Engineer: The target is an OmpA-like domain-containing protein from Acinetobacter.

Target sequence: MKKLILLVSSAVIFTACTQQPVKTVATGPVVKTLPYLKELQQGIAIYFKNNSTQITDQDLVYVGAAAEILLSNPRAVLYVTGHTDSTGNAAVNKRVSMQRANTVKTRLITQYNVSPNQVIAEGAASAQPIADNSTAEGRAKNRRVTLALKLN

Starting minibinder: MKKKFEEILEALKELRTEAAKKYLSDEAIEKYAKEIYDAVENGMDEQDAINELIDSLVEVAVDLTNEEMEEYIKKLAPLRKALEKILSQ

The two are predicted to dock like this:
């Protein structure tokens, strides 16, 4: 059952959704499939393509999952926190981290029609490293956005 | 031909709020319109091209206050829908 054949594909505007692994609805919330709910509540790091503000294709799955939860739960709020590595000065890092957060917020609003009131964008600059800033690999891990969902 | 380009130009002009106009000069708008028009004409996926443009428009707006950015983002949603319609023709 490798190929998913969509009999009624008139609303297949969600081509990305048809590419997602078939998820068992028994593992998520009963009413709707809410993938990654626990991970989003704990906080997920997402990353950008090399030196750009474009989210990686694999991390777009988390943005889409967050959007689905926000649309289904009007009281839910997503905190989008941008981060930099330790290079550059504080003002630049604050601006860059805010830009990263706003890129994700904009995608949620423009592509997924999420209410602006449900998404809070913040810039943490380099204040919250998760990896060693002295190495190129560690700096790449620090250049990220964190998605943290609150269901309220 | 050039009709689609002109429609893109007009859609981009709608993004120009008082706070954002310094990033969206007539010259900048023409550059953005040309970039997305050429990208799609050269075979780039339309959603990818739109995503790149939207991301660039957020990136360029570096010094907006939170309130100004909220207003700007609210205009990006109708811009996206307009571009989807224009480019799908």
């Amino acid at each position: 059952m490798k190929k998913l054949i969509l009999l009624v594909s008139s609303a297949v505007i969600f081509t990305a959704c048809t590419q997602q692994p078939v998820k068992t609805v028994a593992t998520g919330p009963v009413v709707k499939t809410l993938p990654y709910l626990k991970e989003l509540q704990q906080g997920i790091a997402i990353y950008f393509k090399n030196n750009s503000t474009q989210i990686t294709d694999q991390d777009l799955v988390y943005v889409g999952a967050a959007a689905e939860i926000l649309l289904s739960n009007p009281r839910a709020v997503l905190y989008v926190t941008g981060h930099t590595d330790s290079t550059g000065n504080a003002a630049v890092n604050k601006r860059v981290s805010m830009q990263r957060a706003n890129t994700v917020k904009t995608r949620l609003i423009t592509q997924y029609n999420v209410s602006p009131n449900q998404v809070i964008a913040e810039g943490a600059a380099s204040a919250q490293p998760i990896a060693d800033n002295s190495t190129a690999e560690g700096r790449a891990k620090n250049r990220r956005v964190t998605l943290a969902l609150k269901l309220n | 031909m050039k009709k689609k380009f002109e429609e893109i130009l007009e859609a981009l002009k709608e993004l120009r709020t008082e706070a954002a106009k310094k990033y969206l000069s007539d010259e900048a708008i023409e550059k953005y319109a040309k970039e997305i028009y050429d990208a799609v004409e050269n075979g780039m996926d339309e959603q990818d091209a739109i995503n790149e443009l939207i991301d660039s428009l957020v990136e360029v707006a570096v010094d907006l206050t939170n309130e100004e950015m909220e207003e700007y983002i609210k205009k990006l949603a109708p811009l996206r829908k307009a571009l989807e319609k224009i480019l799908s023709q």

Analyst: All structures and binding effects here are computed predictions, not measurements.

Engineer: The first trial is I73V, in the binder's helix 4, where isoleucine rests against target I109. How does it fare?

Analyst: It ranks worse, so the starting design remains the reference. Valine still meets I109, but the binder repositions and its D55 reaches target T53. The shorter side chain probably fills this hydrophobic contact less well.

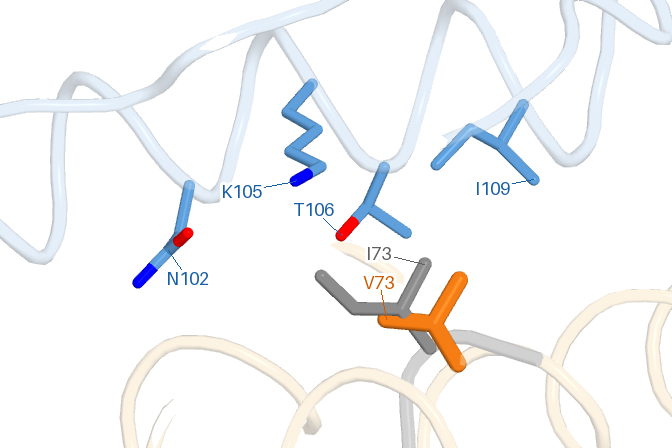
I73V near target N102, K105, T106 and I109, with the old side chain gray, the new one orange and target residues blue. Dashes in these pictures mark polar contacts in a single prediction; the text follows the consensus of the predictions, so the two can differ.

Engineer: What about R80H in helix 4? The arginine contacts target T110 and Q111, close to the target's positive R107.

Analyst: Predicted affinity is higher, and this becomes the reference. Histidine keeps T110 and, being mostly neutral, probably relieves the repulsion from R107. Binder N51 gains a hydrogen bond to target Q111 and I73 meets target N102, while A77 loosens from T110.

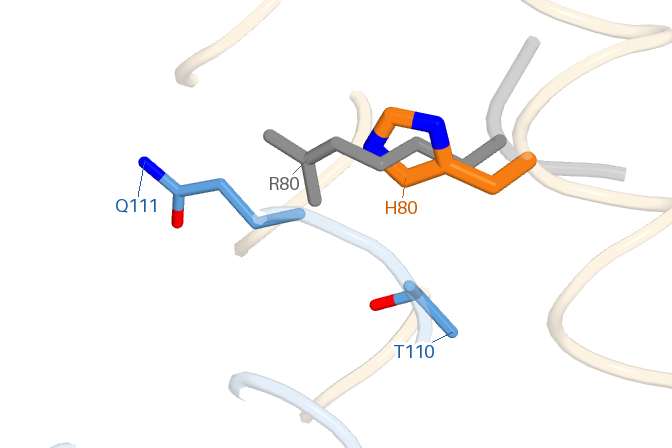
R80H beside target T110 and Q111.

Engineer: Next come E59L and I73T. In helix 3, E59 has a backbone hydrogen bond to target Q99, while I73 touches target N102.

Analyst: The pair ranks far worse and is dropped. L59 keeps the bond and lies against target T53 and Q99, but T73 only grazes target T106 and I109. A smaller, polar residue at 73 may be the problem, though the substitutions aren't separated.

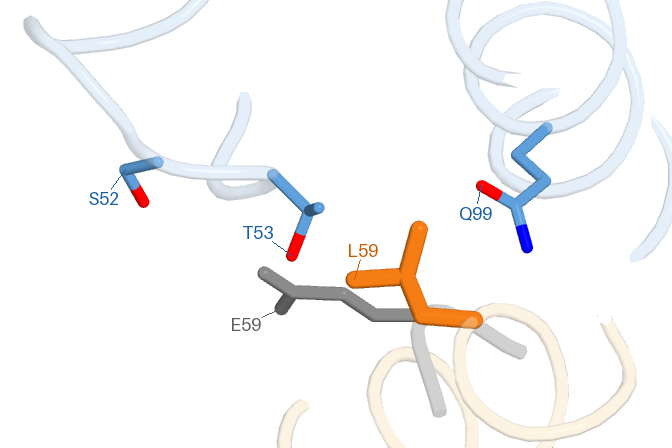
E59L with target S52, T53 and Q99.

Engineer: And E52I with E70S? E52 in helix 3 brushes target Q54, and E70 in helix 4 brushes target K105.

Analyst: Predicted affinity is much lower, so neither stays. I52 remains marginal, S70 has no lasting target contact, and the binder settles differently. Both substitutions remove negative charge, which may weaken attraction to this lysine- and arginine-bearing surface.

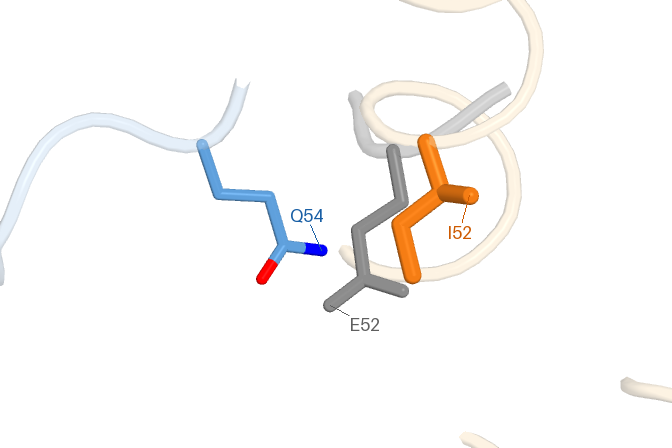
E52I next to target Q54.

Engineer: How about D55P and D63A? D55 in helix 3 forms a salt bridge with target R107, and D63 in the following loop forms one with target R95.

Analyst: They rank far worse, with no reliable placement of the binder. Neither replacement can make a salt bridge, and proline may also distort the helix. Both aspartates stay.

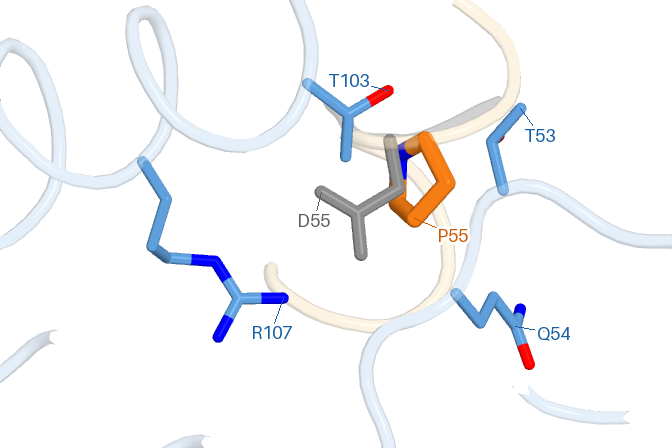
D55P laid onto the reference pose, with target T53, Q54, T103 and R107.

Engineer: This trial combines F5Y, Y32F, E59A and A77K. F5 and Y32, in helices 1 and 2, make no regular target contact. E59 has its backbone bond to target Q99, and A77 in helix 4 skims target I109 and T110.

Analyst: The combination ranks better and all four carry forward. Y5 and F32 remain off the interface. A59 keeps the backbone bond, which needs no particular side chain, and touches target T53. K77 hydrogen-bonds to target N113. As the binder adjusts, its E52 and D55 meet target Q54 and its N51 nestles against Q111, while I73 leaves N102. The added contacts may explain the gain, but no single substitution can be credited.

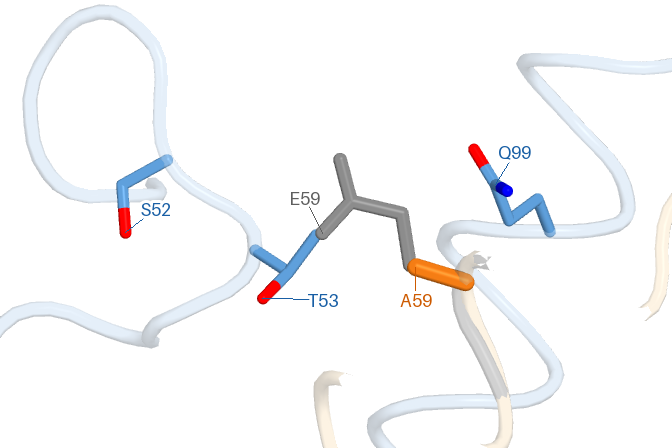
E59A with target S52, T53 and Q99.

Engineer: What do E52K, V58E, N66H and K81Y do? E52 contacts target Q54, and V58 in helix 3 sits against target N102 and T106. In helix 4, N66 and K81 lightly touch target M98 and N113, respectively.

Analyst: They rank far below the reference and are discarded. The binding arrangement becomes uncertain. Burying a charge in valine's place is a plausible cause, as is reversing the charge at 52.

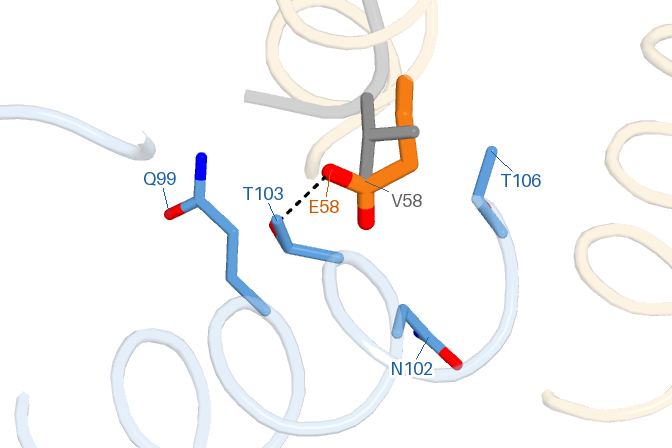
V58E among target Q99, N102, T103 and T106.

Engineer: Take N51D alone, in helix 3. The asparagine lies against target R107 and Q111 and hydrogen-bonds to the latter.

Analyst: Predicted affinity is lower, so asparagine stays. Aspartate touches both residues and gains a salt bridge with R107, but the Q111 hydrogen bond disappears. Unlike asparagine, its side chain cannot donate one. That bond may be worth more than another charge near an arginine already paired with binder D55.

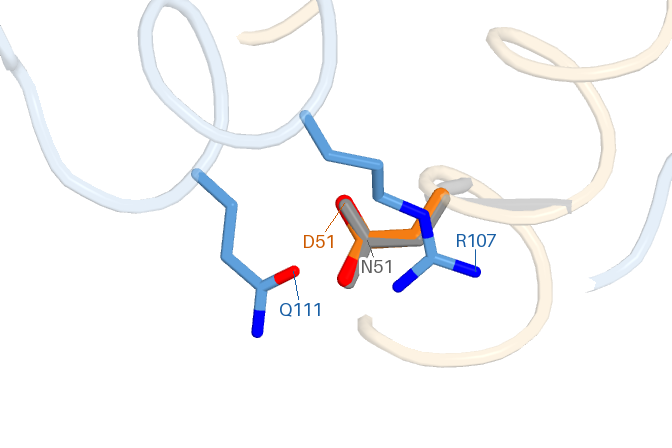
N51D with target R107 and Q111, the old binder laid onto the new pose.

Engineer: Now N51H, S56Q, L76Q and K77M. N51 bonds to target Q111, and S56 in helix 3 grazes target T53 and Q54. In helix 4, L76 contacts target T106 and K77 bonds to target N113.

Analyst: This set ranks far worse and is left behind. Both hydrogen bonds vanish, which likely contributes. H51 still touches R107 and Q111, Q76 keeps T106, and M77 meets target I109 and T110. The binder sits differently, with Q56 skimming target V12 and I13, while D55 and A59 lose target Q54 and T53, respectively.

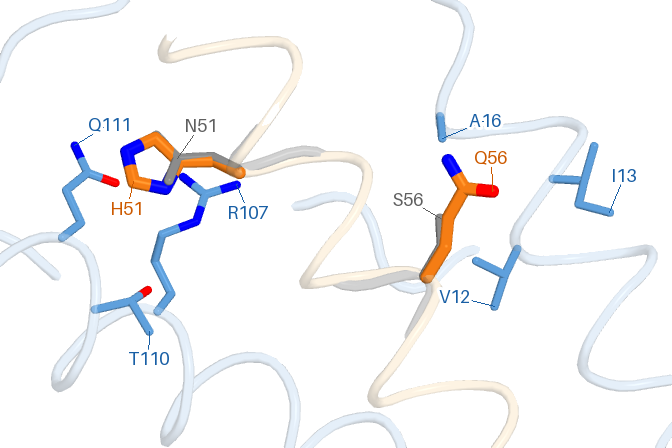
N51H and S56Q with target V12, I13, A16, R107, T110 and Q111, the old binder laid onto the new pose.

Engineer: What about E52D, I54V, D63K and L76M? E52 touches target Q54, I54 in helix 3 brushes target T106 and T110, D63 pairs with target R95, and L76 meets T106.

Analyst: Predicted affinity falls sharply, and the reference stands. D52 keeps Q54, and V54 and M76 both contact T106. K63 lies against R95 without a salt bridge, and binder V62 loses its contact with that arginine. Turning attraction into repulsion there is a likely cause, though it isn't isolated.

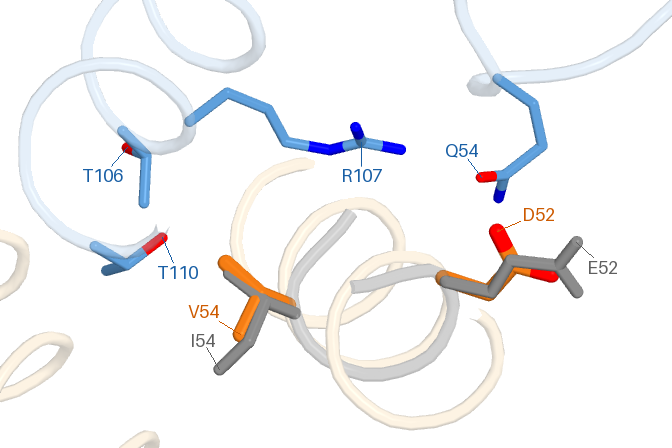
E52D and I54V with target Q54, T106, R107 and T110.

Engineer: Then A19P in a binder loop and P78I in helix 4. Neither original residue consistently touches the target.

Analyst: The pair ranks better and becomes the reference. The new residues stay off the interface too, yet binder I73 gains target K105 and T106, and K77 now rests on target T110. Proline can stiffen a loop but disrupts a helix's backbone hydrogen bonds, so these changes may steady the fold and seat helix 4 better. Their separate shares are unknown.

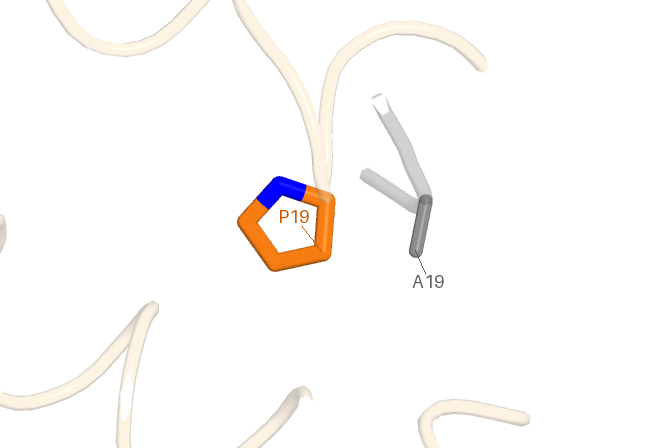
A19P, with no target residue close enough to draw.

Engineer: How does G43Y do? This loop glycine in the binder has no stable target contact.

Analyst: It ranks far worse, so glycine stays. Tyrosine makes no stable contact either, and the interface doesn't explain the loss. The turn may need a backbone shape that glycine adopts more easily.

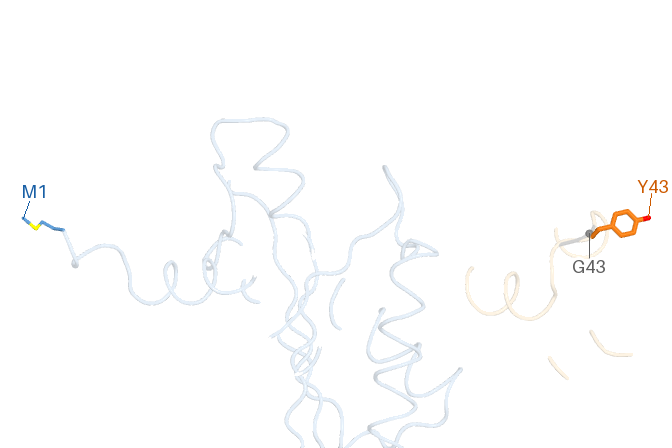
G43Y with target M1.

Engineer: Consider N51K, V58F, V62L and L76I. N51 bonds to target Q111, V58 contacts target N102 and T106, loop residue V62 meets target R95, and L76 now only grazes target T106 and T110.

Analyst: Predicted affinity is far lower, and no dependable complex emerges, so none is kept. Lysine would bring positive charge near target R107, and the larger residues at 58 and 62 could crowd the target helix. Any of these might contribute.

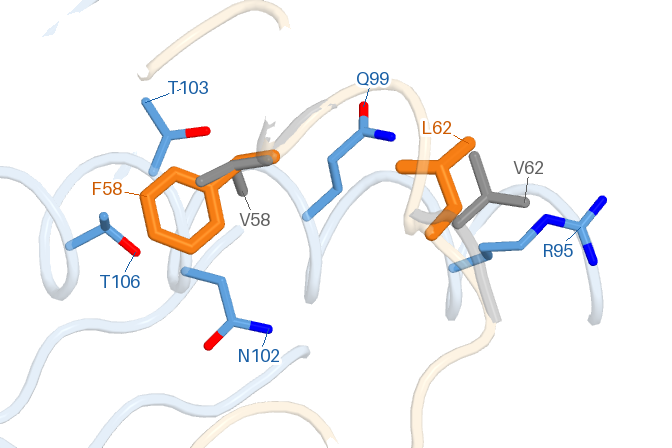
V62L and V58F laid onto the reference pose, with target R95, Q99, N102, T103 and T106.

Engineer: And D55H, N66S, I73M and K81S? D55 pairs with target R107 and touches target Q54 and T103. N66 brushes target M98, I73 spans target K105, T106 and I109, and K81 has no persistent contact.

Analyst: The variant ranks far worse and is set aside. Its position on the target is unresolved. Losing the D55 salt bridge is a reasonable suspect, and flexible methionine may fit less snugly than isoleucine.

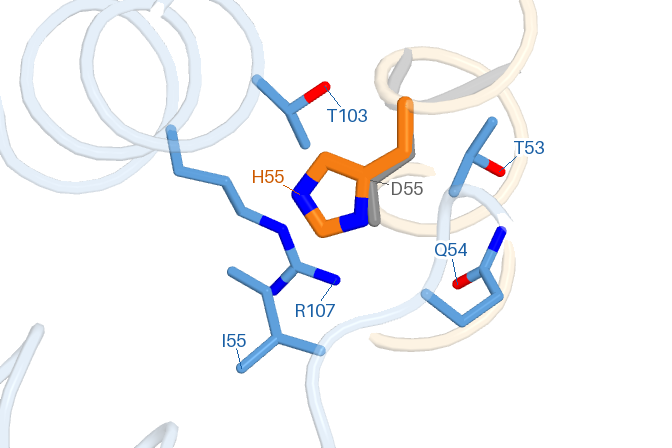
D55H laid onto the reference pose, with target T53, Q54, I55, T103 and R107.

Engineer: Next are A59Y, D63K, M69K and L76I. A59 meets target T53 and Q99, D63 pairs with target R95, M69 in helix 4 lies against target N102, and L76 skims target T106 and T110.

Analyst: These rank far worse, without a trustworthy docked structure, and the reference holds. The lysines add positive charge toward an already positive surface, and tyrosine may be too bulky, but the effects can't be disentangled.

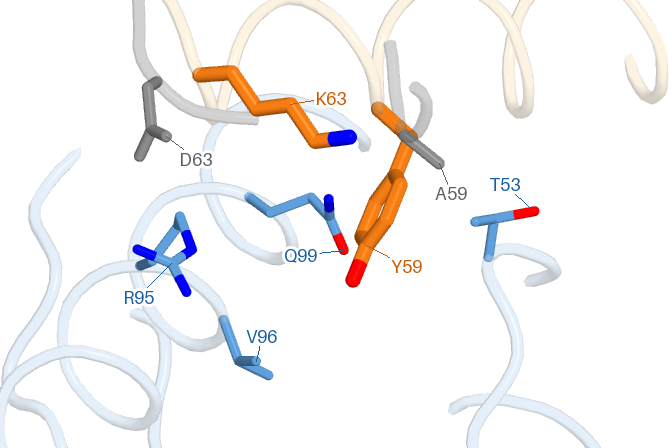
A59Y and D63K laid onto the reference pose, with target T53, R95, V96 and Q99.

Engineer: What happens with N42F and L76E? N42 in helix 2 is off the interface, while L76 lightly contacts target T106 and T110.

Analyst: Predicted affinity drops steeply, so both are dropped. Where the binder would sit is unclear. Glutamate might put charge into a sheltered hydrophobic spot, though an effect of N42F on the fold can't be excluded.

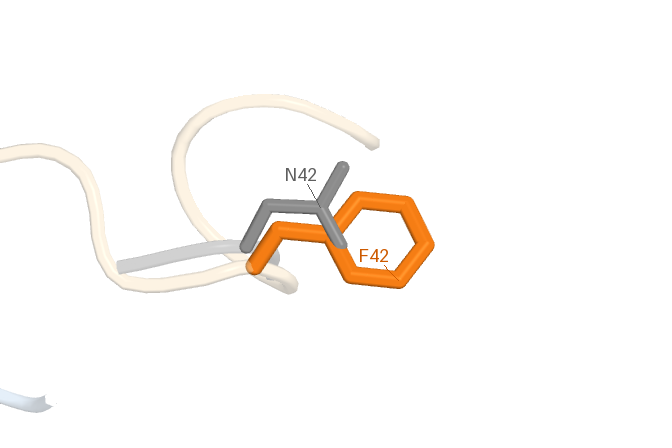
N42F laid onto the reference pose, with no target residue close enough to draw.

Engineer: And L76H by itself, replacing the leucine that brushes target T106 and T110?

Analyst: It ranks far worse, and leucine stays. Histidine makes the same faint contacts, but neighboring binder K77 loses T110. Leucine's particular shape may help position helix 4, which would also fit the losses in the sets containing glutamine, methionine, isoleucine or glutamate here.

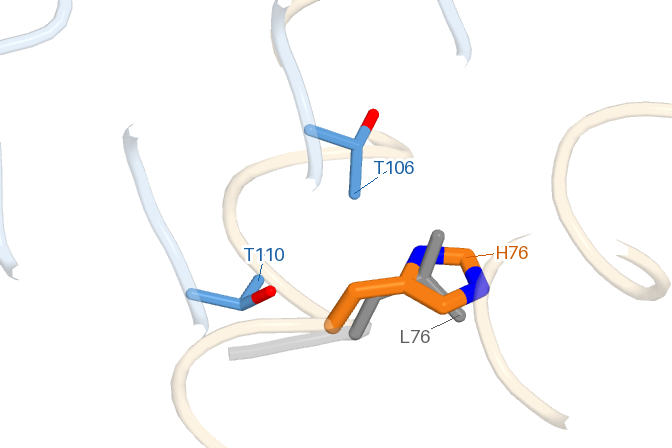
L76H beside target T106 and T110.

Engineer: What about N51D, V60R, K77A and H80R? N51 bonds to target Q111, V60 in helix 3 has no regular target contact, and K77 and H80 rest on target T110.

Analyst: Predicted affinity is much lower, leaving the reference unchanged. D51 trades the Q111 bond for a salt bridge with target R107, R60 stays off the interface, A77 scarcely reaches T110, and R80 contacts T110 and Q111. The loss agrees with the earlier single substitutions at 51 and 80, though the others may add to it.

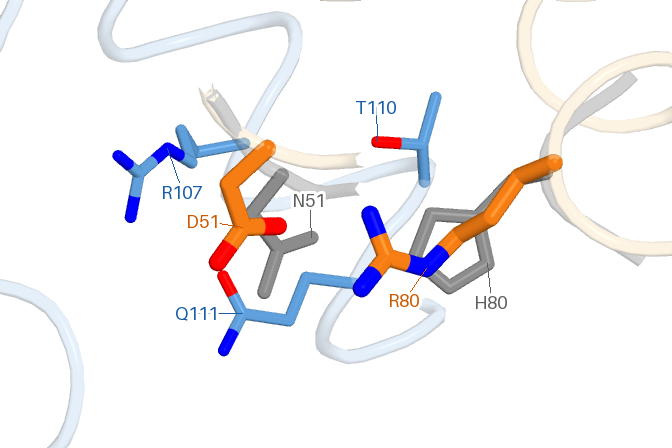
N51D and H80R with target R107, T110 and Q111.

Engineer: Which design is best overall?

Analyst: The one carrying F5Y, A19P, Y32F, E59A, A77K, P78I and R80H. It ranks far better than the start, and its interface is predicted with confidence.

Final sequence: MKKKYEEILEALKELRTEPAKKYLSDEAIEKFAKEIYDAVENGMDEQDAINELIDSLVAVAVDLTNEEMEEYIKKLKILHKALEKILSQ

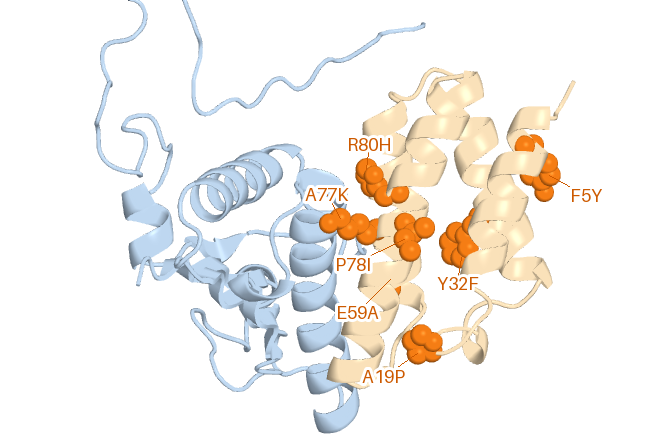
The final complex, with the target pale blue, the binder pale orange and side chains that differ from the start as orange spheres.

Engineer: So what does this target want from a binder?

Analyst: The predictions favor binder helices 3 and 4 lying along the target helix from R95 to Q111. Acidic D55, D63 and E70 pair with target R107, R95 and K105, respectively. Between them sit hydrophobic V58, V62, M69 and I73, with I73 covering target K105, T106 and I109. Small A59 fits by target T53 and Q99, and E52 meets target Q54. Much of that evidence comes from combined substitutions.

Single substitutions make a firmer case for asparagine at 51, bonding to target Q111, and for isoleucine over valine at 73. They also favor leucine over histidine at 76, and histidine over arginine at 80, which joins K77 against target T110.

The predictions argue against removing the acidic partners, placing positive charge near the target's arginines, or putting charge or bulk at 58. Away from the interface, they favor keeping G43 and having proline in the loop at 19 rather than in the helix at 78.